The target is the C2 Aida-type domain of human Axin interactor, dorsalization-associated protein.

Target sequence: LPRLPSEPGMTLLTIRIEKIGLKDAGQCIDPYITVSVKDLNGIDLTPVQDTPVASRKEDTYVHFNVDIELQKHVEKLTKGAAIFFEFKHYKPKKRFTSTKCFAFMEMDEIKPGPIVIELYKKPTDFKRKKLQLLTKKPLYLHLHQTLH

Starting minibinder sequence: MELIKGLFGQVTVPIIDKDGNEAEEFIYDLVKGEILGLDEGKAKKMKKIVEKALEDYFKKNPEALNVEHVTAYVPVTIDGKPYTLQLRISRRRQ

Structure prediction before any mutation:
């Protein structure tokens, strides 16, 4: 989605989704990331956004290098809001596309520059009450934040 | 199933056990009224459960009929064991 208009005293966030580290990344079919912004109760604060299907895969990385424009000024996010990233791919045996893992970024992690975020086992827990790490390996979601 | 008739979109449904783990995942297609991702016997039973849960949810939350994405948590009993359905309702066409 396009960047929102600037407002005096308000901040816009652009998140570049660089890549995601997965043990079986090269085997993922039609991978993409769904980005949502949830309040503390798991209710969407902004329209849900999907990346394009990634065109570049390696053995342990799927590369996106796409920008996601947050559809609300940072100051307008409610307390306890988080940005969720769900990695999705087609499952040929199940015959549908679904979430493989997820990550999230809470409001206090919004700052300019690169960040890596832990990956958690599905199902996505939008309330962040029962989180289980996907792996103990140093495989993360790699993001780069820009504030405007 | 008066409230869900004529809806379009899909519902992605993780089945969550008492420990918070995903026991199974399937899709309920709102247009066709069909289950994807379960064997035929499980699909028949689960279709009835999901349709009742969706009907009850929209009766209790009629405002959700105007929202593109909704997540609801519905406790269910399947073969005498407690589970939670995470109803990920998407009214956006794929």
């Amino acid at each position: 989605l396009p960047r929102l208009p600037s407002e005096p005293g308000m901040t816009l966030l652009t998140i570049r989704i660089e890549k995601i580290g997965l043990k079986d990344a090269g085997q993922c079919i039609d991978p993409y990331i769904t980005v949502s912004v949830k309040d503390l109760n798991g209710i969407d604060l902004t329209p849900v956004q999907d990346t394009p299907v990634a065109s570049r895969k390696e053995d342990t990385y799927v590369h996106f290098n796409v920008d996601i424009e947050l559809q609300k000024h940072v100051e307008k996010l409610t307390k306890g809001a988080a940005i969720f990233f769900e990695f999705k791919h087609y499952k040929p045996k199940k015959r549908f596309t679904s979430t493989k893992c997820f990550a999230f970024m809470e409001m206090d992690e919004i700052k300019p520059g690169p960040i890596v975020i832990e990956l958690y086992k599905k199902p996505t827990d939008f309330k962040r009450k029962k989180l289980q790490l996907l792996t103990k390996k140093p495989l993360y979601l790699h993001l780069h934040q820009t504030l405007h | 199933m008066e409230l869900i008739k004529g809806l379009f979109g899909q519902v992605t449904v993780p089945i969550i056990d008492k420990d918070g783990n995903e026991a199974e995942e399937f899709i309920y297609d709102l247009v066709k009224g069909e289950i994807l991702g379960l064997d035929e016997g499980k699909a028949k039973k689960m279709k009835k459960i999901v349709e009742k849960a969706l009907e009850d949810y929209f009766k209790k939350n009629p405002e959700a009929l105007n929202v593109e994405h909704v997540t609801a948590y519905v406790p269910v009993t399947i073969d005498g064991k407690p589970y939670t359905l995470q109803l990920r309702i998407s009214r956006r066409r794929q």

Every structure and binding outcome here comes from computational prediction, and nothing has been measured.

Step 1 makes E22V+R88Q in the starting design, our template until something beats it. Binder Glu22 lies against target Lys122 and Pro123, forming a salt bridge with the lysine. Binder Arg88 pairs with target Glu86 and rests on Phe126, close to the like charge of target Lys88. If this variant were built, would it beat the template at binding?

Result: Probably not; it is predicted to fall short. Val22 keeps the packing, but Gln88 only grazes target Glu86 and Thr99. Both positions lose their salt bridges, and either loss could contribute.

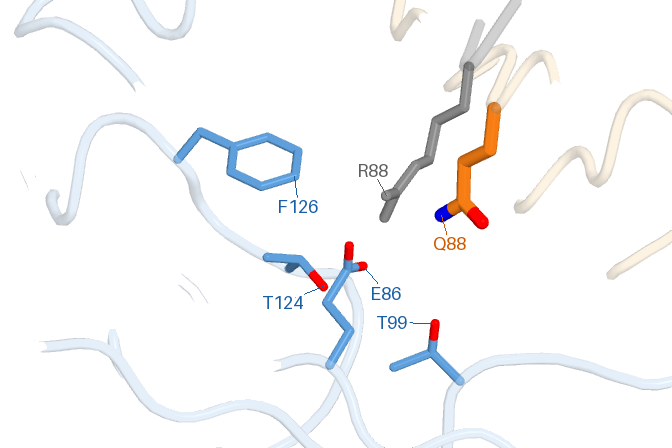
R88Q beside target Glu86, Thr99, Thr124 and Phe126, with the old side chain gray, the new one orange and target residues blue. Throughout, dashed lines are the polar contacts of just the one model drawn; only those that persist from model to model count as bonds in the text.

Step 2 is R88G+R92F. Binder Arg88 holds target Glu86 and Phe126, while binder Arg92, in a loop, just brushes target Val48. Would you expect these mutations to help the binder engage?

Result: No, they should hinder engagement severely. The variant cannot be placed reliably on the target. Glycine removes the side chain at 88 and tends to destabilize strands, a plausible cause, though Phe92 may share the blame.

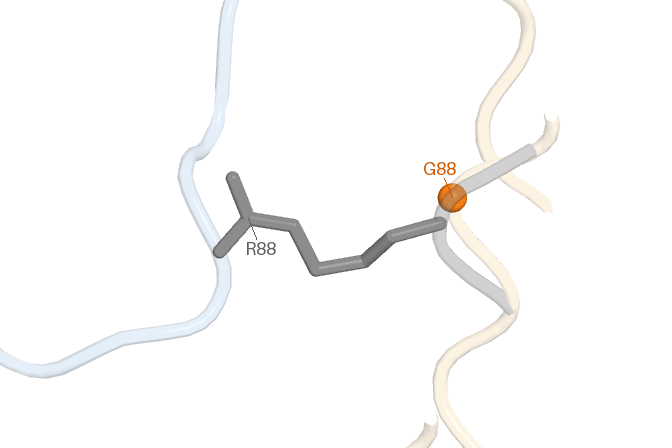
R88G, with the template overlaid on the new pose and no target residue near enough to draw.

Step 3 tries G37Y+T71R. The binder's loop residue Gly37 hydrogen-bonds through its backbone to target Lys94, and its strand residue Thr71 lightly touches target Lys38 and Phe126. Which label fits: beneficial, detrimental or neutral?

Result: Strongly detrimental, by prediction. No dependable binding arrangement emerges. Two small residues become large ones, so crowding is a possible explanation.

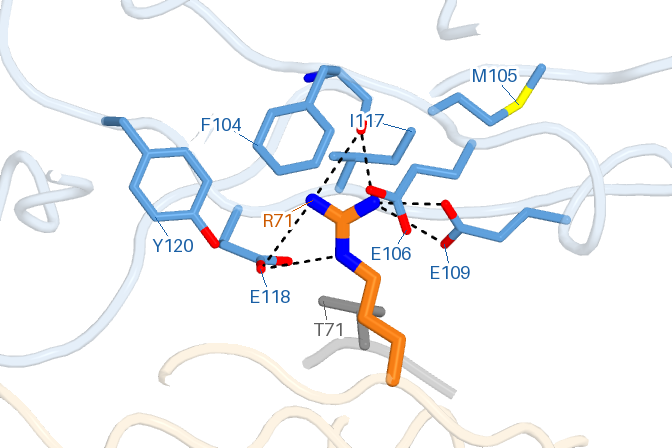
T71R, with the template overlaid on the new pose, near target residues including Phe104, Glu109 and Tyr120.

Step 4, G37Q+H69N, changes two binder loops: Gly37, with its backbone bond to target Lys94, and His69, which leans on target Val48. Would this variant bind better than the template?

Result: Probably not; the two are predicted to be about even. Gln37 trades the backbone bond for packing against target Phe96, and Asn69 leaves target Val48 for a faint contact with Asp44. New polar contacts appear elsewhere, so gains and losses may cancel. The template stays.

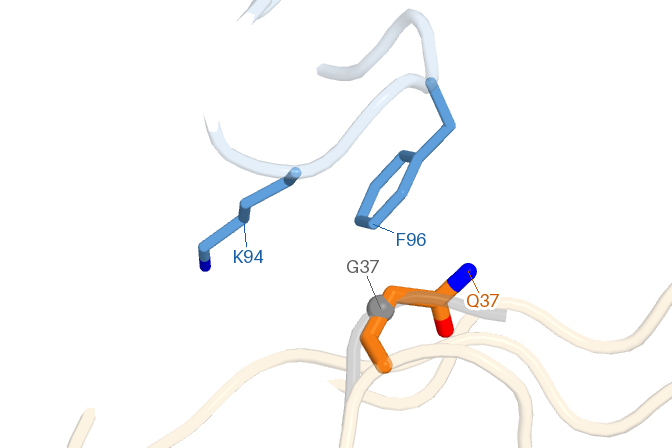
G37Q beside target Lys94 and Phe96.

Step 5 brings L36Y+R88Q to two binder strands. Leu36 skims target Phe96, and Arg88 contacts target Glu86 and Phe126. Should this pair help engagement?

Result: No, it is expected to hinder it. Tyr36 still only skims target Phe96, Gln88 finds no lasting partner, and binder Glu22 loses its packing. This setback shares R88Q with step 1, which suggests that the arginine matters.

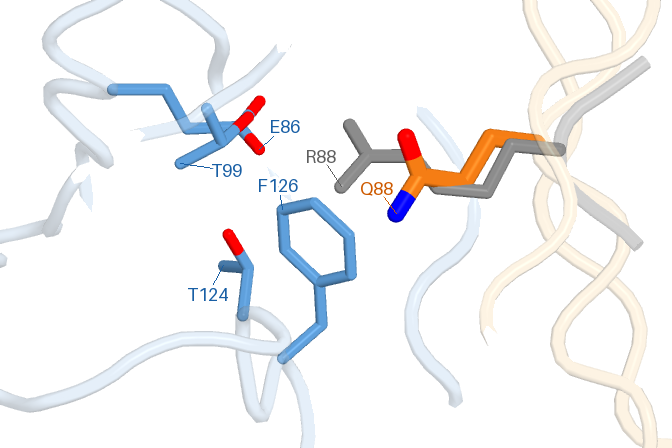
R88Q with target Glu86, Thr99, Thr124 and Phe126.

Step 6 makes I16W+G20E. Ile16, on the binder's first strand, sits against target Pro123, and the loop residue Gly20 grazes target Pro123 and Lys130. Is the change beneficial, detrimental or neutral?

Result: Detrimental, by a wide predicted margin. The modelled complex is too uncertain to read contacts from. Tryptophan may be too bulky beside the proline, or the loop may need glycine's flexibility.

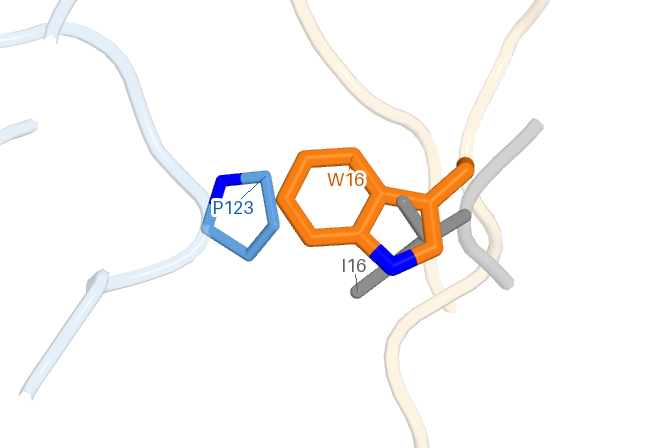
I16W next to target Pro123.

Step 7 is N21D+G37P. Both binder loop residues make hydrogen bonds, Asn21 to target Gln132 and Gly37 to target Lys94. Once built, would this variant outdo the template?

Result: Probably not; its predicted binding is weaker. Asp21 keeps the bond to Gln132, whereas Pro37 loses its bond and makes only glancing contact with target Lys94 and Phe96. Proline restricts the backbone and has no amide hydrogen, making it the likelier cause.

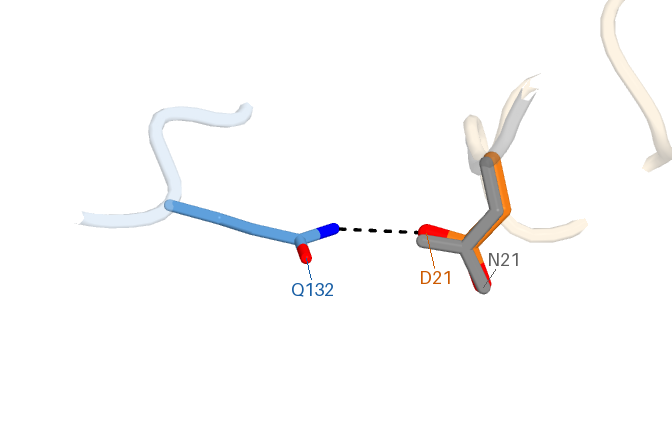
N21D beside target Gln132.

Step 8, N21Y+E22Y, changes neighbors in one binder loop. Asn21 bonds to target Gln132, and Glu22 pairs with target Lys122 while lying against Pro123. Would you expect two tyrosines to help?

Result: No, engagement is predicted to suffer. The binder's position is uncertain, so contacts offer no explanation. Adjacent aromatic rings may simply fit this loop poorly.

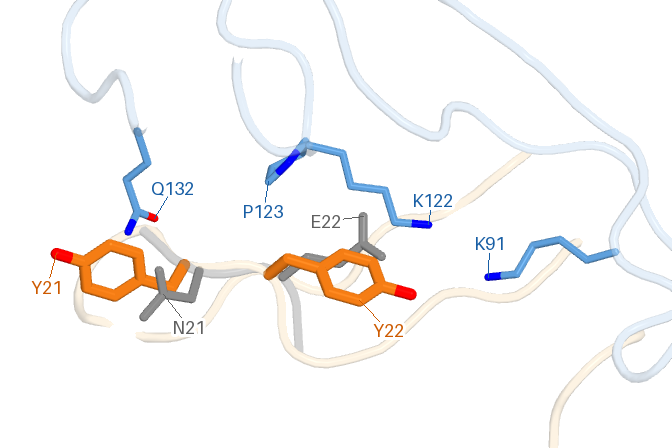
N21Y+E22Y with target Lys91, Lys122, Pro123 and Gln132.

Step 9 combines two mutations seen earlier, L36Y+H69N. Binder Leu36 has a marginal contact with target Phe96, and binder His69 rests on target Val48. Beneficial, detrimental or neutral?

Result: Beneficial, with a large predicted gain, and this variant becomes the template. Tyr36 and Asn69 keep much the same contacts as their predecessors, while binder Thr71 settles against target Phe126. That packing also appears in losing variants, so the contacts do not explain the gain, and neither mutation can take sole credit.

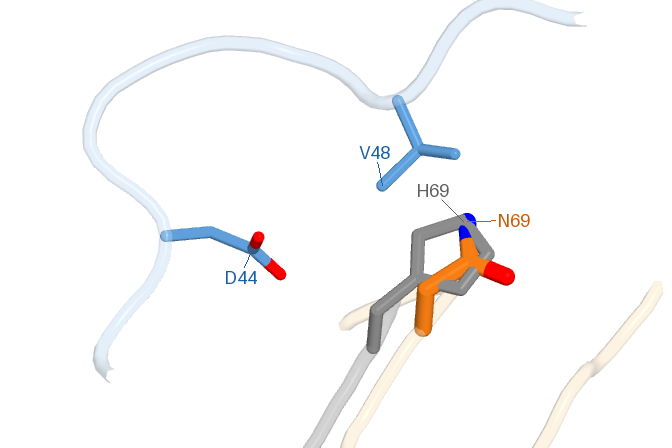
H69N near target Asp44 and Val48.

Step 10 applies N21H+N69R to the new template, whose Asn21 bonds to target Gln132 and whose Asn69 sits against target Val48. Would this variant be the better binder?

Result: Probably not; it is predicted to fall far short. His21 has no stable contact, and the binder docks differently, with Arg69 forming a salt bridge to target Glu109 and hydrogen bonds to target Tyr120 and the Phe104 backbone. These attractive contacts seem to come at the expense of the original fit.

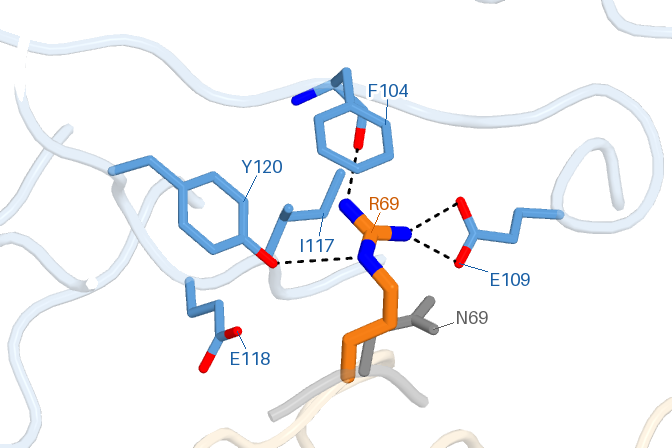
N69R, with the template overlaid on the new pose, near target residues including Phe104, Glu109 and Tyr120.

Step 11 is I27W+R88V. Each of these binder strand residues meets an aromatic ring: Ile27 packs against target Phe96, and Arg88 against target Phe126 while pairing with Glu86. Should the mutations improve engagement?

Result: No, they are expected to hinder it badly, and no trustworthy pose results. Valine has neither arginine's reach nor its charge, and tryptophan may crowd target Phe96.

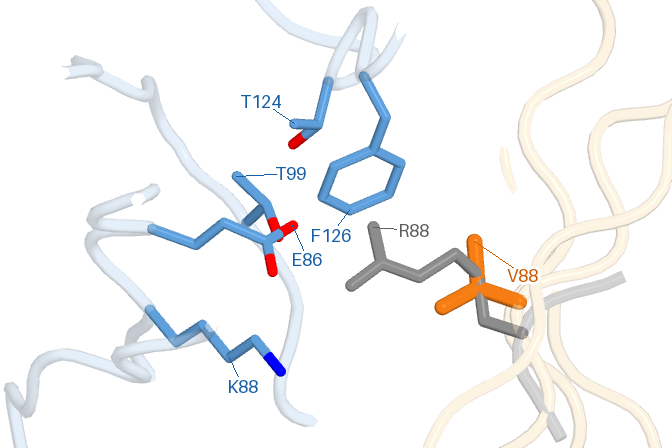
R88V with target Glu86, Lys88, Thr99, Thr124 and Phe126.

Step 12 tries I16S+R88Y, replacing the binder isoleucine that covers target Pro123 and the arginine that serves target Glu86 and Phe126. Would you call it beneficial, detrimental or neutral?

Result: Heavily detrimental in the prediction. Tyr88 hydrogen-bonds to target Glu86 and keeps the Phe126 packing, but the salt bridge is gone and Ser16 loses hold of the target. The pose shifts, and binder Glu24 parts from target Lys94. Lost nonpolar contact and lost charge pairing could both contribute.

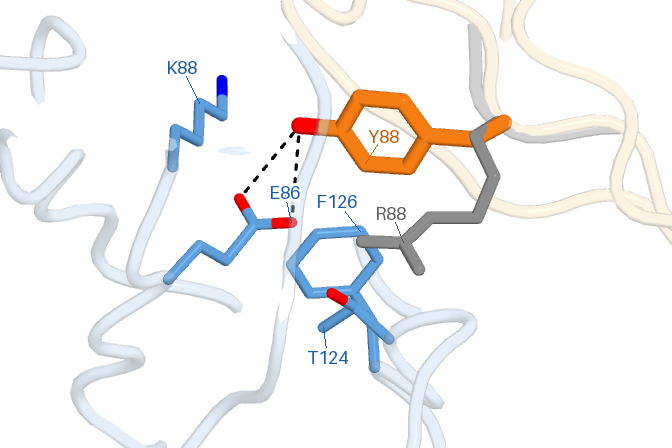
R88Y, with the template overlaid on the new pose, beside target Glu86, Lys88, Thr124 and Phe126.

Step 13 makes P14N+E22V. Pro14, on the binder's first strand, touches target Pro123, and binder Glu22 lies along target Lys122 and Pro123, pairing with the lysine's charge. If built, would this variant beat the template?

Result: Most likely, yes; predicted binding improves, and both mutations carry forward. Val22 keeps the packing without the salt bridge, and Asn14 only brushes the proline. The bond to target Gln132 passes from binder Asn21 to the Gly20 backbone, and binder Asn69 swaps target Val48 for a hydrogen bond to Asp44. Packing may matter more than charge at 22, which would point to R88Q as the problem in step 1.

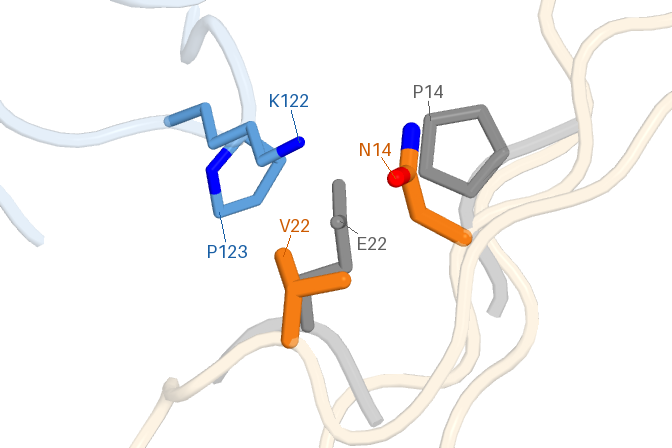
P14N+E22V beside target Lys122 and Pro123.

Step 14 is V22E+R92F. Binder Val22 rests on target Lys122 and Pro123, and in this template binder Arg92 lies against target Val48 and forms a salt bridge with Asp50. Would you expect the pair to help?

Result: No, the prediction leans toward poorer engagement, with some doubt. Glu22 regains its salt bridge but loses the packing on target Pro123, and Phe92 makes no lasting contact. The restored charge pair may not cover those losses.

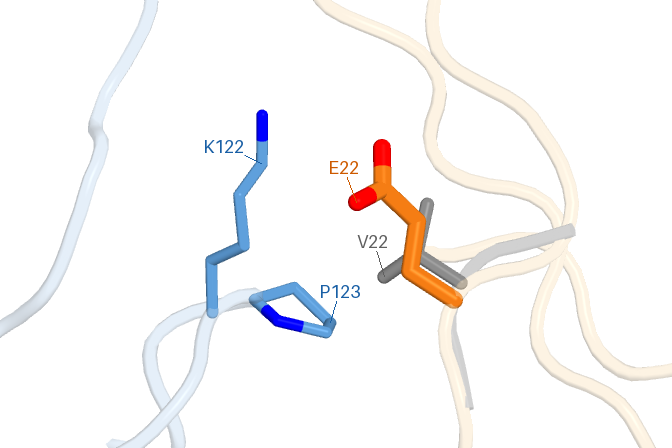
V22E with target Lys122 and Pro123.

Step 15 puts Q86E+R88H on a single binder strand. Binder Gln86 hydrogen-bonds to the backbone of target Thr124, and binder Arg88 engages target Glu86 and Phe126. Which label applies: beneficial, detrimental or neutral?

Result: Detrimental, with a large predicted loss and no credible docked structure. Glutamate cannot donate a hydrogen bond as glutamine can, and histidine is shorter than arginine and mostly uncharged. The more negative strand probably suits target Glu86 poorly.

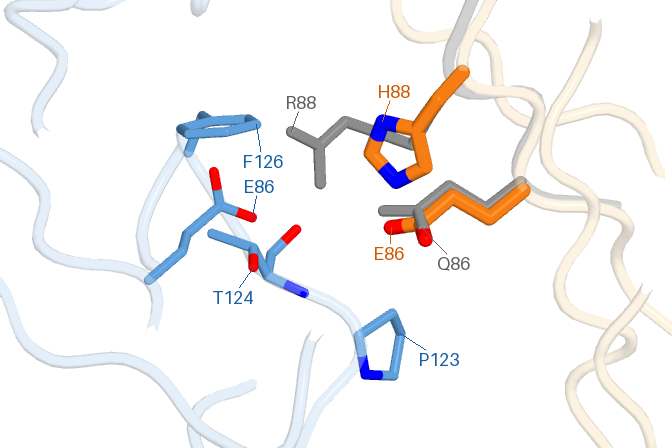
Q86E+R88H near target Glu86, Pro123, Thr124 and Phe126.

Step 16, V22E+G37D, adds two acidic residues to binder loops. Val22 packs against target Lys122 and Pro123, and the Gly37 backbone bonds to target Lys94. Would this variant bind better than the template?

Result: Probably not; it is predicted to trail far behind. Each acid forms a salt bridge with its neighboring lysine, but the packing at 22 and the backbone bond at 37 disappear, as do hydrogen bonds from binder Gly20 and Asn69. Salt bridges near a surface compete with water and may be worth less than what they replace.

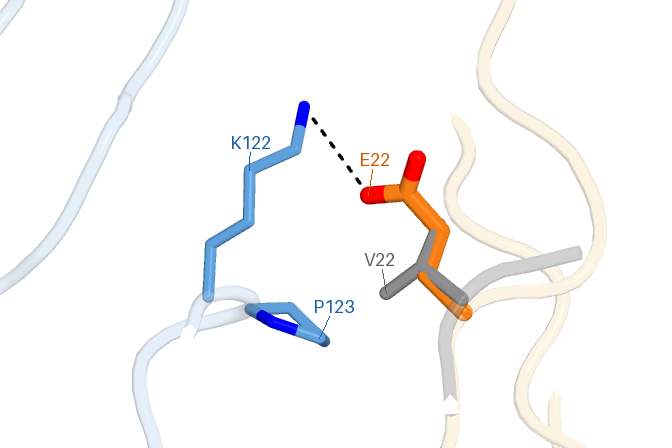
V22E alongside target Lys122 and Pro123.

Step 17 tries I27Y+R92L. Binder Ile27 sits on target Phe96, while binder Arg92 contacts target Val48 and Asp50. Should these mutations help the binder engage?

Result: No, they should set it back sharply. The prediction gives no reliable placement. As in step 11, a large ring at 27 accompanies the loss of an arginine salt bridge, so crowding and lost charge cannot be told apart.

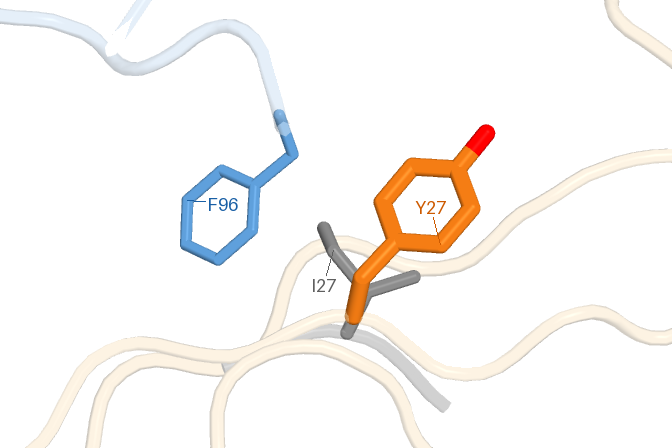
I27Y next to target Phe96.

Step 18 is I16Y+Y36I, on two binder strands. Ile16 packs against target Pro123, and Tyr36 only grazes target Phe96. Is this beneficial, detrimental or neutral?

Result: Strongly detrimental, as modelled. Tyr16 still meets the proline and Ile36 packs against target Phe96, but binder Val22 loses target Pro123 and binder Glu24 loses its salt bridge to target Lys94. The larger residue at 16 may displace its neighbors, though removing Tyr36 could also matter.

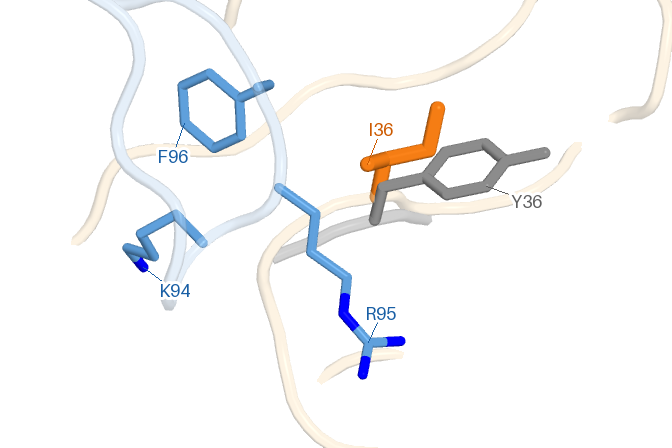
Y36I with target Lys94, Arg95 and Phe96.

Step 19 makes I27L+V67W. Binder Ile27 rests against target Phe96, while Val67, in a binder loop, has no consistent partner. If this variant were built, would it beat the template?

Result: Most likely, yes; it is predicted to bind better and becomes the template. Leu27 keeps the Phe96 contact, and Trp67 reaches target Ile43. Binder Tyr36 now packs against target Arg95 and Phe96, and binder Gly37 bonds backbone to backbone with target Lys94. Added nonpolar contact is a plausible reason, although the two mutations are not tested separately.

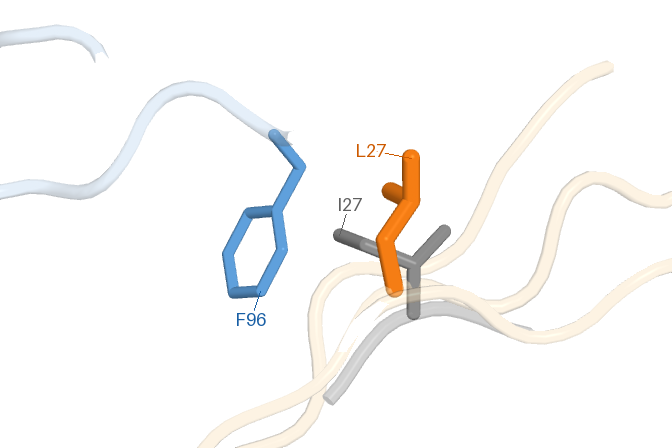
I27L beside target Phe96.

The best design overall comes from step 19 and carries P14N+E22V+I27L+L36Y+V67W+H69N. It is predicted to bind far better than the start, with a confidently modelled interface.

Final sequence: MELIKGLFGQVTVNIIDKDGNVAEEFLYDLVKGEIYGLDEGKAKKMKKIVEKALEDYFKKNPEALNWENVTAYVPVTIDGKPYTLQLRISRRRQ

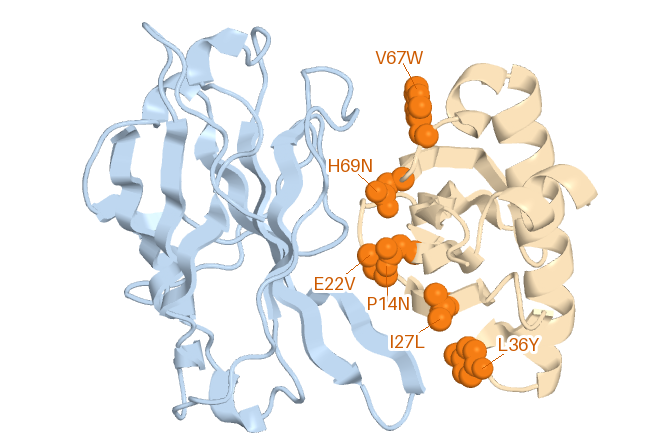
The final complex, with the target pale blue, the binder pale orange and side chains that differ from the start as orange spheres.

So what does this target want from a binder? The predictions favor keeping a set of polar anchors. Binder Arg88 pairs with target Glu86 and joins binder Thr71 against target Phe126; every variant replacing it fares worse, though always with a second mutation. Binder Glu24 and Glu25 supply negative charge to target Lys91, Lys94 and Lys122, and binder Gln86 bonds to the backbone of target Thr124. The two glutamates are never mutated, so their case rests on contacts alone.

Around these anchors, the predictions favor moderately sized nonpolar side chains on the binder: Ile16 and Val22, joined by the polar Asn14, against target Pro123, and Leu27 against target Phe96. Aromatic rings fit at binder positions 36, by target Arg95 and Phe96, and 67, by target Ile43. Binder Gly20 and Gly37 contribute backbone hydrogen bonds, and a compact asparagine suits position 69.

The paired mutations suggest avoiding large rings at binder positions 16 and 27, serine at 16, arginine at 69, tyrosine, proline or aspartate at 37, and nonpolar replacements for Arg92. The predictions also give little reason to chase an extra salt bridge when it costs existing packing or a backbone hydrogen bond.